The starting design was a nanobody of 112 residues, seated against Protein Abitram from Polyphaga through its CDR2, its CDR3 and one face of its framework.

Target, possibly a single domain of the protein: MIQPDIIDSIDLNSVNAFLPVSDRYYKHKYCIKFSTKEQNLDQRVSFHTNRICMISLAENHPVMKNNKKVAKINCTIDEKINRLLNSTSGKGKRGAQKLMENSILCYIECEDGDVYPVYSCVQGKLLEINENLISNPNLLVTNPVDKGYIALVLPMLNVYESMKNSMLDADEYSKL

Starting nanobody: EVQLVESGGGLVQAGGSLRLSCVASGIISSTSPRAWYRQPPGNERDWVATITRRSTVYADSVKGRFTVSRDNAKNTLYLQMNSLEPEDTATYYCWDMYENIWGQGTLVTVSS

This is the structural model for those sequences.
């Protein structure tokens, strides 16, 4: 078993031949949220060394587990907040919407009438909602880890490691 | 199969400029988020800059000196590097988010 500390102490140039490059710079973590219907709303947070977090649905989320058809991704959270009206062009991302762990990024509206909130899971600034989901909402089911991600979040650096360590890794998640 | 190929590396004097290119081939989406990393000799690969559909993000060490951009028609990612310092010496790699793939790298050497 390879511990993370061992990997950090090894000359990565010599070790790169043993691990795929994509796996060395990318960590999948899992955030468990509960709905009022007692369903798990499992989400994946993918931490890249480029410090951008990708938010996607995890395998046991009802939409994924039941292969639901998605009619719409609704990014209007309330009368004051529309996640599609986010701005990152300002200095220091000053115009970007601030997110807490429980901030809602969007609602998934399924064809069967069910509606699911999607949470940030990450304290930080919203970089974007995946606009591909506006025209092709079912990508979030068919391509969850690439073209069908839900959002990109720039995590808050001072809590980055504690946030990452508080979430389940893939082994812990698979045991649920 | 998709590939990323970096080019434009070389030897440059401190204070000089270089422009790196990363050409994506195959069916890789030209709007995929992409990033530049660099690996100094004997060190870990460090993040440099990221470009998404809506934004660019830079590591503090390169902010103001480096500019990431893309040409969607050519499916090419660029890194304009100005005011180069010897500490910028590294192999520069590009990365694509949708395919989660890396290029082979291009060496930049900055001499004093």
């Amino acid at each position: 078993m390879i511990q993370p500390d061992i990997i950090d102490s090894i000359d990565l140039n010599s070790v790169n031949a043993f691990l795929p490059v994509s796996d060395r710079y990318y960590k999948h973590k899992y955030c468990i949220k509960f709905s009022t219907k007692e369903q798990n709303l499992d989400q994946r947070v993918s931490f890249h060394t480029n410090r951008i977090c990708m938010i996607s649905l995890a395998e046991n989320h009802p939409v994924m587990k039941n292969n639901k058809k998605v009619a719409k991704i609704n990014c209007t959270i309330d009368e004051k907040i529309n996640r599609l009206l986010n701005s990152t062009s300002g200095k220091g991302k000053r115009g970007a919407q601030k997110l807490m762990e429980n901030s809602i990024l969007c609602y998934i509206e399924c064809e069967d009438g069910d509606v699911y909130p999607v949470y940030s899971c990450v304290q930080g600034k919203l970089l974007e909602i995946n606009e591909n989901l506006i025209s092709n909402p079912n990508l979030l089911v068919t391509n969850p880890v690439d073209k069908g991600y839900i959002a990109l979040v720039l995590p808050m650096l001072n809590v980055y490691e504690s946030m990452k360590n508080s979430m389940l890794d893939a082994d812990e998640y698979s045991k649920l | 199969e998709v590939q990323l190929v970096e080019s434009g590396g070389g030897l440059v004097q401190a204070g000089g400029s270089l422009r790196l290119s990363c050409v994506a081939s195959g069916i890789i989406s030209s709007t995929s988020p992409r990033a530049w990393y660099r690996q100094p000799p004997g060190n870990e690969r460090d993040w440099v800059a990221t470009i998404t559909r809506r934004s660019t993000v830079y590591a503090d060490s390169v902010k103001g000196r480096f500019t990431v951009s893309r040409d969607n028609a050519k499916n090419t990612l660029y890194l304009q590097m100005n005011s180069l310092e010897p500490e910028d010496t590294a192999t520069y790699y590009c990365w694509d988010m949708y395919e989660n793939i890396w290029g082979q790298g291009t060496l930049v050497t900055v001499s004093s």

Both chains were numbered sequentially, without an antibody numbering scheme. Nothing was measured: the structures were predicted, and each effect on binding was a computed judgement of the modelled interface.

The binder's CDR2 lay across target Ile52 and Leu152, and its Arg54 formed a salt bridge with target Glu131. In CDR3, Met97 rested against target Met54, Tyr149 and Leu152, while framework Arg45 and Trp102 met target Tyr25. Mutations below all refer to the binder.

The predicted grip on the target tightened greatly with Ser55Asn, in CDR2. Serine had only grazed target Thr88, Lys93 and Leu127, whereas asparagine hydrogen-bonded to Thr88, Glu128 and the backbone of Leu127. Binder Arg54 also gained a backbone hydrogen bond to Glu128. The longer amide, both donor and acceptor, probably reached partners that the hydroxyl could not. This mutant became the running best.

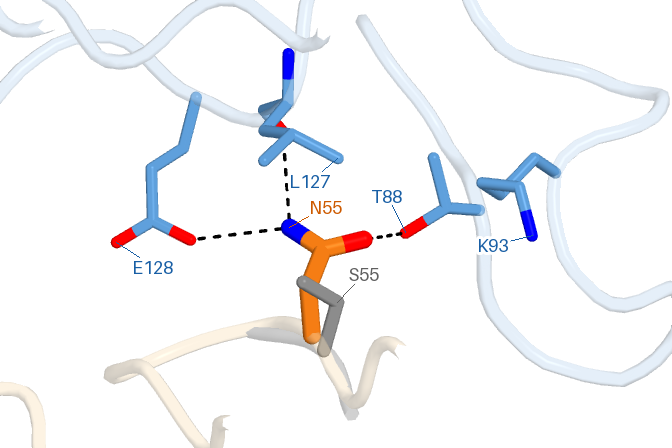
Ser55Asn beside target Thr88, Lys93, Leu127 and Glu128, with the old side chain gray, the new one orange and target residues blue. Each close-up shows one of several predicted models, with close polar atoms joined by dashes; a bond that most other predictions lack is treated as absent in the text.

The model suggested that Tyr98Glu, in CDR3, left affinity about where it was. Glutamate kept the hydrogen bond to target Asn132 and the contact with Lys147 but lost Asp146, while binder Glu99 gained a salt bridge to Lys147. Gain and loss may have cancelled, and the mutation was set aside.

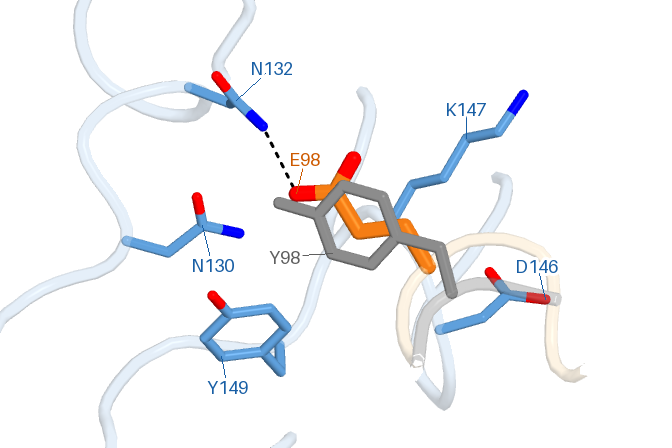
Tyr98Glu near target Asn132, Asp146 and Lys147.

Scoring Val57Gly, in CDR2, suggested much poorer binding. Valine had only brushed target Leu127 and Leu154, yet without it the binder could not be placed reliably. Glycine may have both uncovered this hydrophobic patch and made the backbone too flexible.

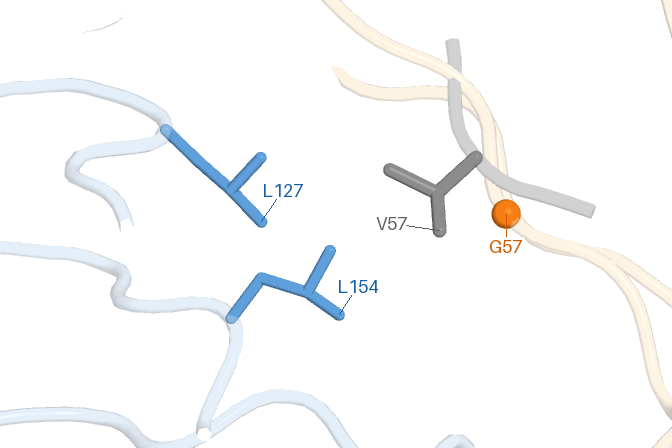
Val57Gly opposite target Leu127 and Leu154.

With Asn55Phe/Asn100Gln, the modelled grip loosened sharply, and no dependable complex emerged. Phenylalanine could not reproduce the hydrogen bonds of Asn55, and Asn100, in CDR3, had been bonded to target Ser22. The mutant did not separate these possible causes.

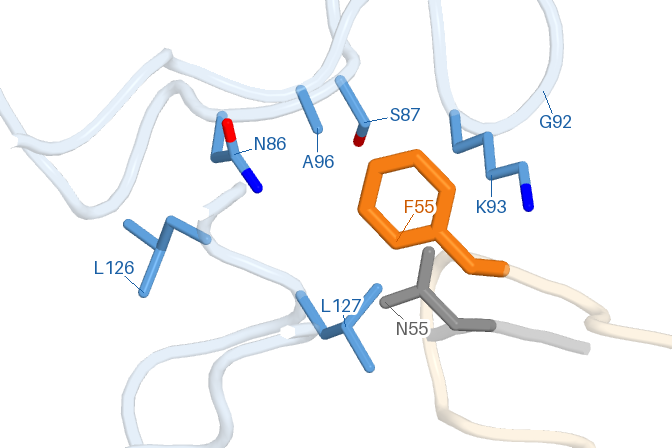
Asn55Phe, from the double mutant, near target Ser87, Lys93 and Leu127.

Val57Ala left predicted affinity far lower, again with an uncertain placement. Alanine is less flexible than glycine, so too little hydrophobic bulk facing target Leu127 and Leu154 seemed the likelier explanation for both results.

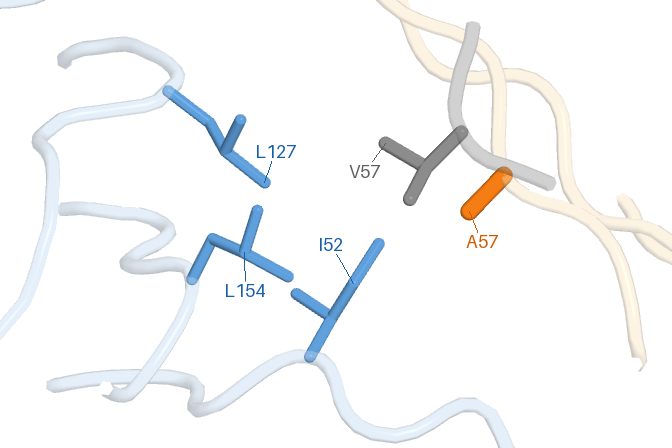
Val57Ala facing target Ile52, Leu127 and Leu154.

For Met97Ala, in CDR3, the calculation pointed to much weaker binding and yielded no trustworthy arrangement. Methionine had lain against target Met54 and Tyr149, and a lone methyl group presumably left that space unfilled.

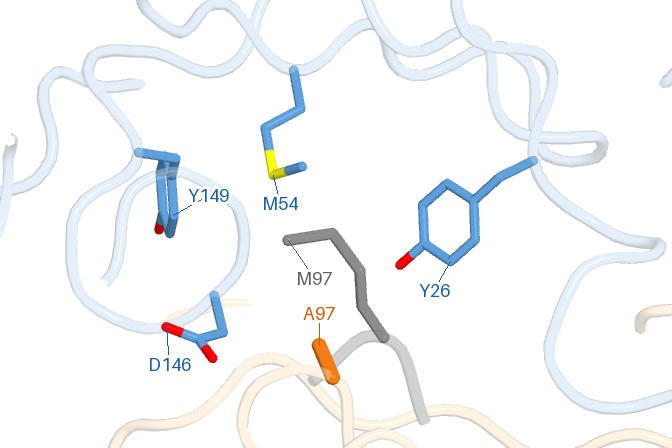
Met97Ala near target Met54 and Tyr149.

The computed grip also slackened greatly with Met97Tyr, whose position on the target remained doubtful. Bulk alone was apparently insufficient: a flexible chain could adapt to target Met54 and Tyr149 where a rigid ring perhaps could not.

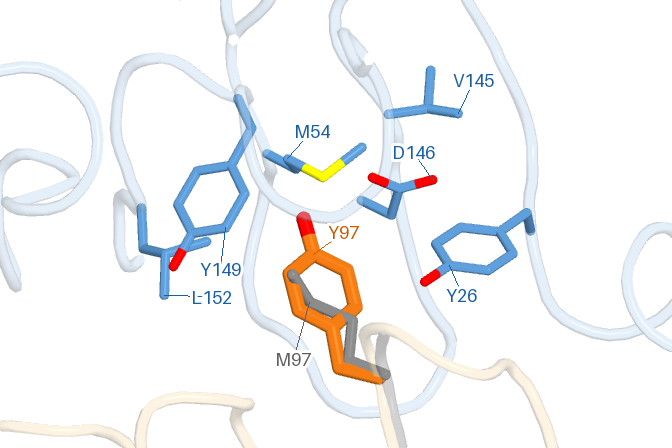
Met97Tyr, laid onto the earlier design's pose, among target Tyr26, Met54, Tyr149 and Leu152.

According to the model, Thr52Ala, in CDR2, lowered affinity severely and left no convincing binding mode. Threonine had hydrogen-bonded to target Glu128 and leaned on Leu152. Alanine lacks both the hydroxyl and the branch, and either might have mattered.

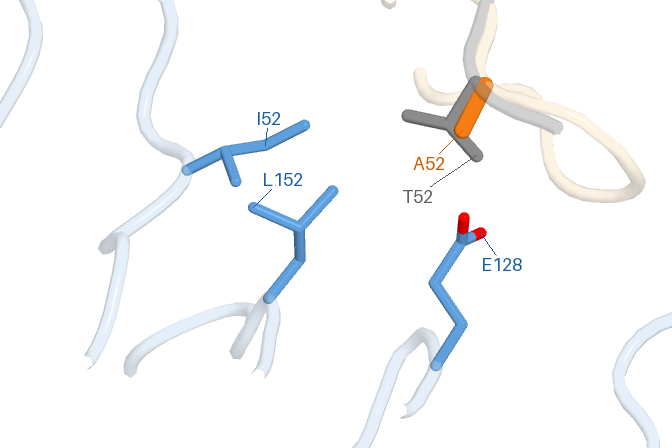
Thr52Ala, superposed on the earlier design's pose, with target Ile52, Glu128 and Leu152.

Scoring Val57Leu suggested better binding. Where valine had just reached target Leu127 and Leu154, leucine settled against both and against Ile52, consistent with its extra carbon filling the hydrophobic patch. Elsewhere, binder Asn100 gained a hydrogen bond to target Tyr26, and binder Tyr37 lost one to His48. Leu57 joined Asn55 in the running best.

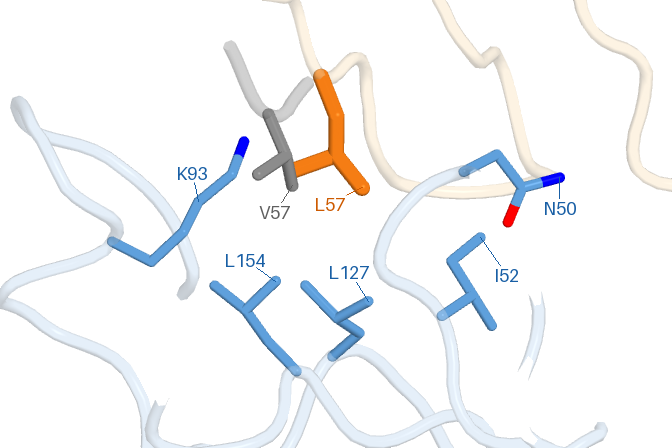
Val57Leu against target Ile52, Leu127 and Leu154.

Leu57Met loosened the predicted grip considerably. Methionine still touched target Ile52 and Leu127 but no longer Leu154. Leucine's branched tip may have covered the patch better, although one lost contact hardly accounted for so large a fall.

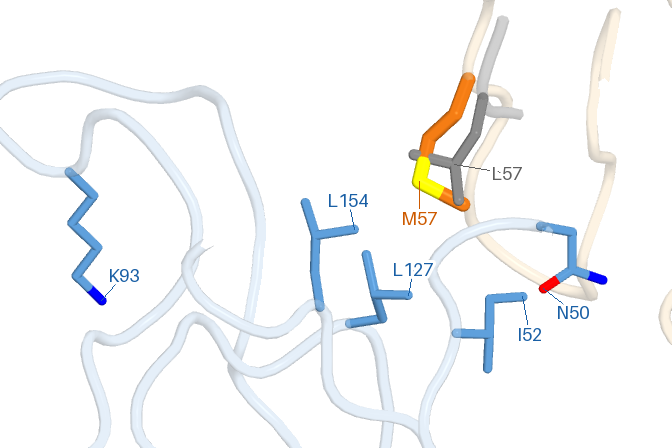
Leu57Met alongside target Ile52, Leu127 and Leu154.

The model put the affinity of Asn55Tyr far below the running best and could not settle on a complex. Asparagine's bonds to target Thr88, Leu127 and Glu128 were probably beyond a large ring, even one bearing a hydroxyl, in keeping with the earlier phenylalanine mutant.

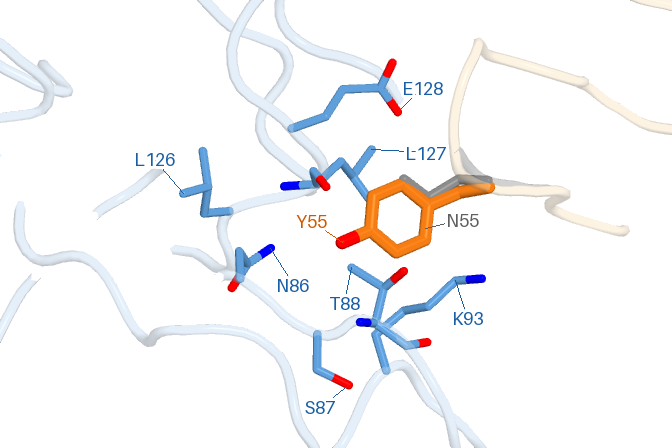
Asn55Tyr, placed on the earlier design's pose, by target Thr88, Leu127 and Glu128.

Binding was computed to be essentially unchanged by Tyr98Asn. Asparagine kept contact with target Asp146 but gave up Asn132, Lys147 and Tyr149. Binder Thr50 gained a hydrogen bond to target Asn50, while binder Arg45 lost one to Tyr25. The aromatic ring seemed dispensable, but the running best stayed as it was.

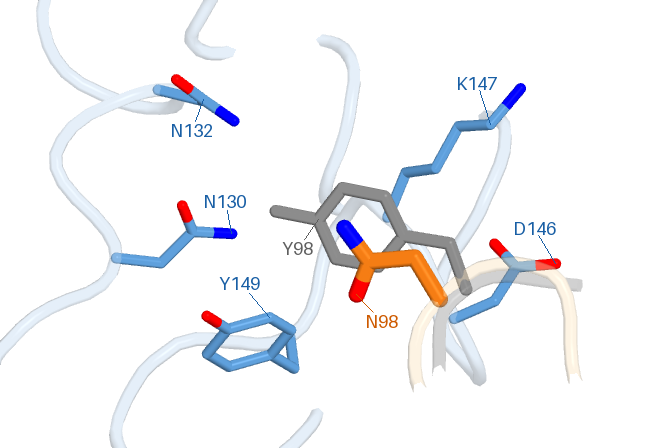
Tyr98Asn near target Asn132, Asp146, Lys147 and Tyr149.

The modelled grip tightened with Ile27Tyr/Tyr98Glu. In CDR1, isoleucine had made no lasting target contact, and tyrosine only skimmed target Lys147. Glu98 lay against Lys147 and Tyr149, losing Asn132 and Asp146, while binder Glu99 again formed a salt bridge with Lys147. Added negative charge near that lysine may have helped, but Tyr98Glu alone had been neutral before Leu57 was present, and Ile27Tyr was never tested singly. Neither could take the credit, and both were carried forward.

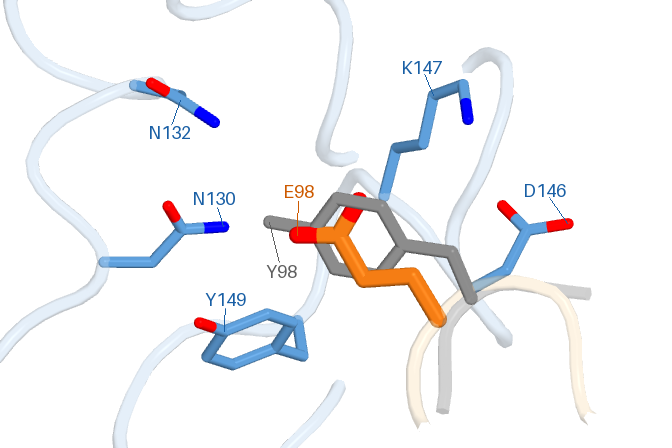
Tyr98Glu, from the double mutant, beside target Asp146, Lys147 and Tyr149.

The model suggested that Asn100Gln, on its own, lowered affinity. The longer amide traded a hydrogen bond to the backbone of target Ser22 for bonds to Tyr26 and the backbone of Val145. Meanwhile, binder Tyr37, Glu44 and Met97 lost their links to target Asn50, Tyr25 and Ile52, respectively, so the new bonds may have come at the cost of a shifted interface.

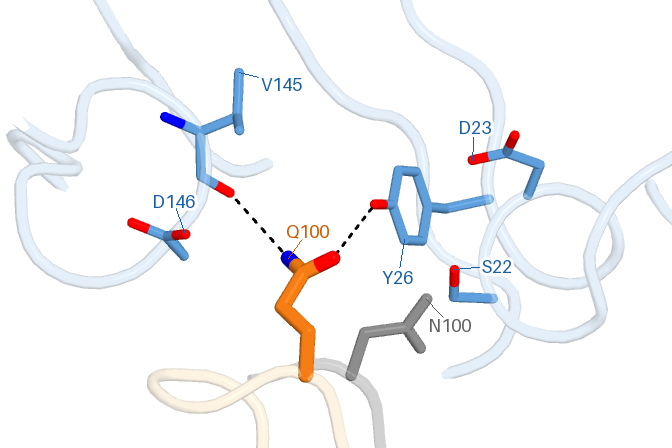
Asn100Gln among target Ser22, Tyr26 and Val145.

Scoring Glu98Asp suggested far poorer binding. Aspartate kept the charge and the contact with target Lys147 but fell short of Tyr149, and binder Glu44 and Thr50 lost hydrogen bonds to target Tyr25 and Asn50. A shorter reach may have placed the charge badly, but the similarly short asparagine had been tolerated earlier, so the contacts did not fully explain the drop.

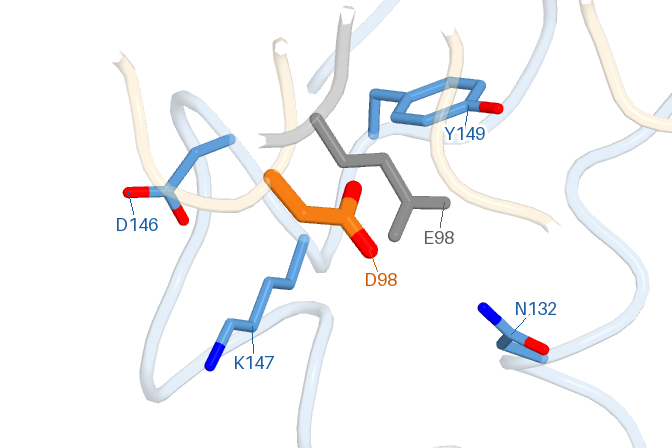
Glu98Asp next to target Lys147 and Tyr149.

The best design overall was Ile27Tyr/Ser55Asn/Val57Leu/Tyr98Glu. Its interface was modelled with confidence, and it was predicted to bind far better than the starting nanobody.

Final sequence: EVQLVESGGGLVQAGGSLRLSCVASGYISSTSPRAWYRQPPGNERDWVATITRRNTLYADSVKGRFTVSRDNAKNTLYLQMNSLEPEDTATYYCWDMEENIWGQGTLVTVSS

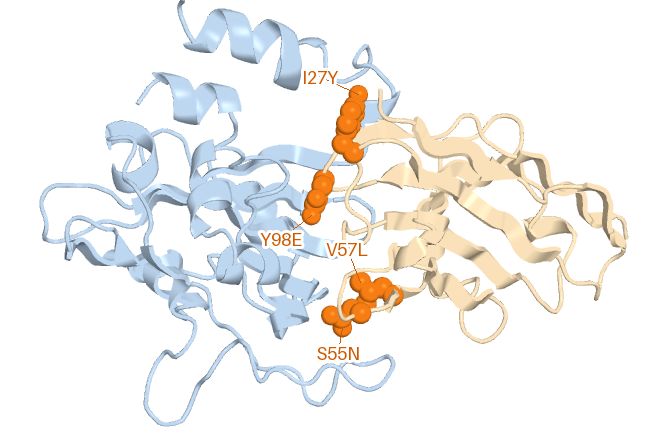
The final complex, with the target pale blue, the binder pale orange and the side chains that differ from the start as orange spheres.

The predictions favored a binder anchored through CDR2, with threonine at 52 and a compact amide at 55 bonding to target Glu128, and leucine at 57 facing the hydrophobic patch around target Ile52. In CDR3 they favored flexible, nonpolar methionine at 97 against target Met54, asparagine at 100 near Ser22, and glutamate at 98 beside Lys147, the last advantageous only in company with binder Tyr27. The framework contacts around target Tyr25 and Asn50 persisted but were not tested. The predictions weighed against aromatic rings at 55 or 97, truncation at 52, 57 or 97, methionine at 57, and even the conservative changes to aspartate at 98 and glutamine at 100.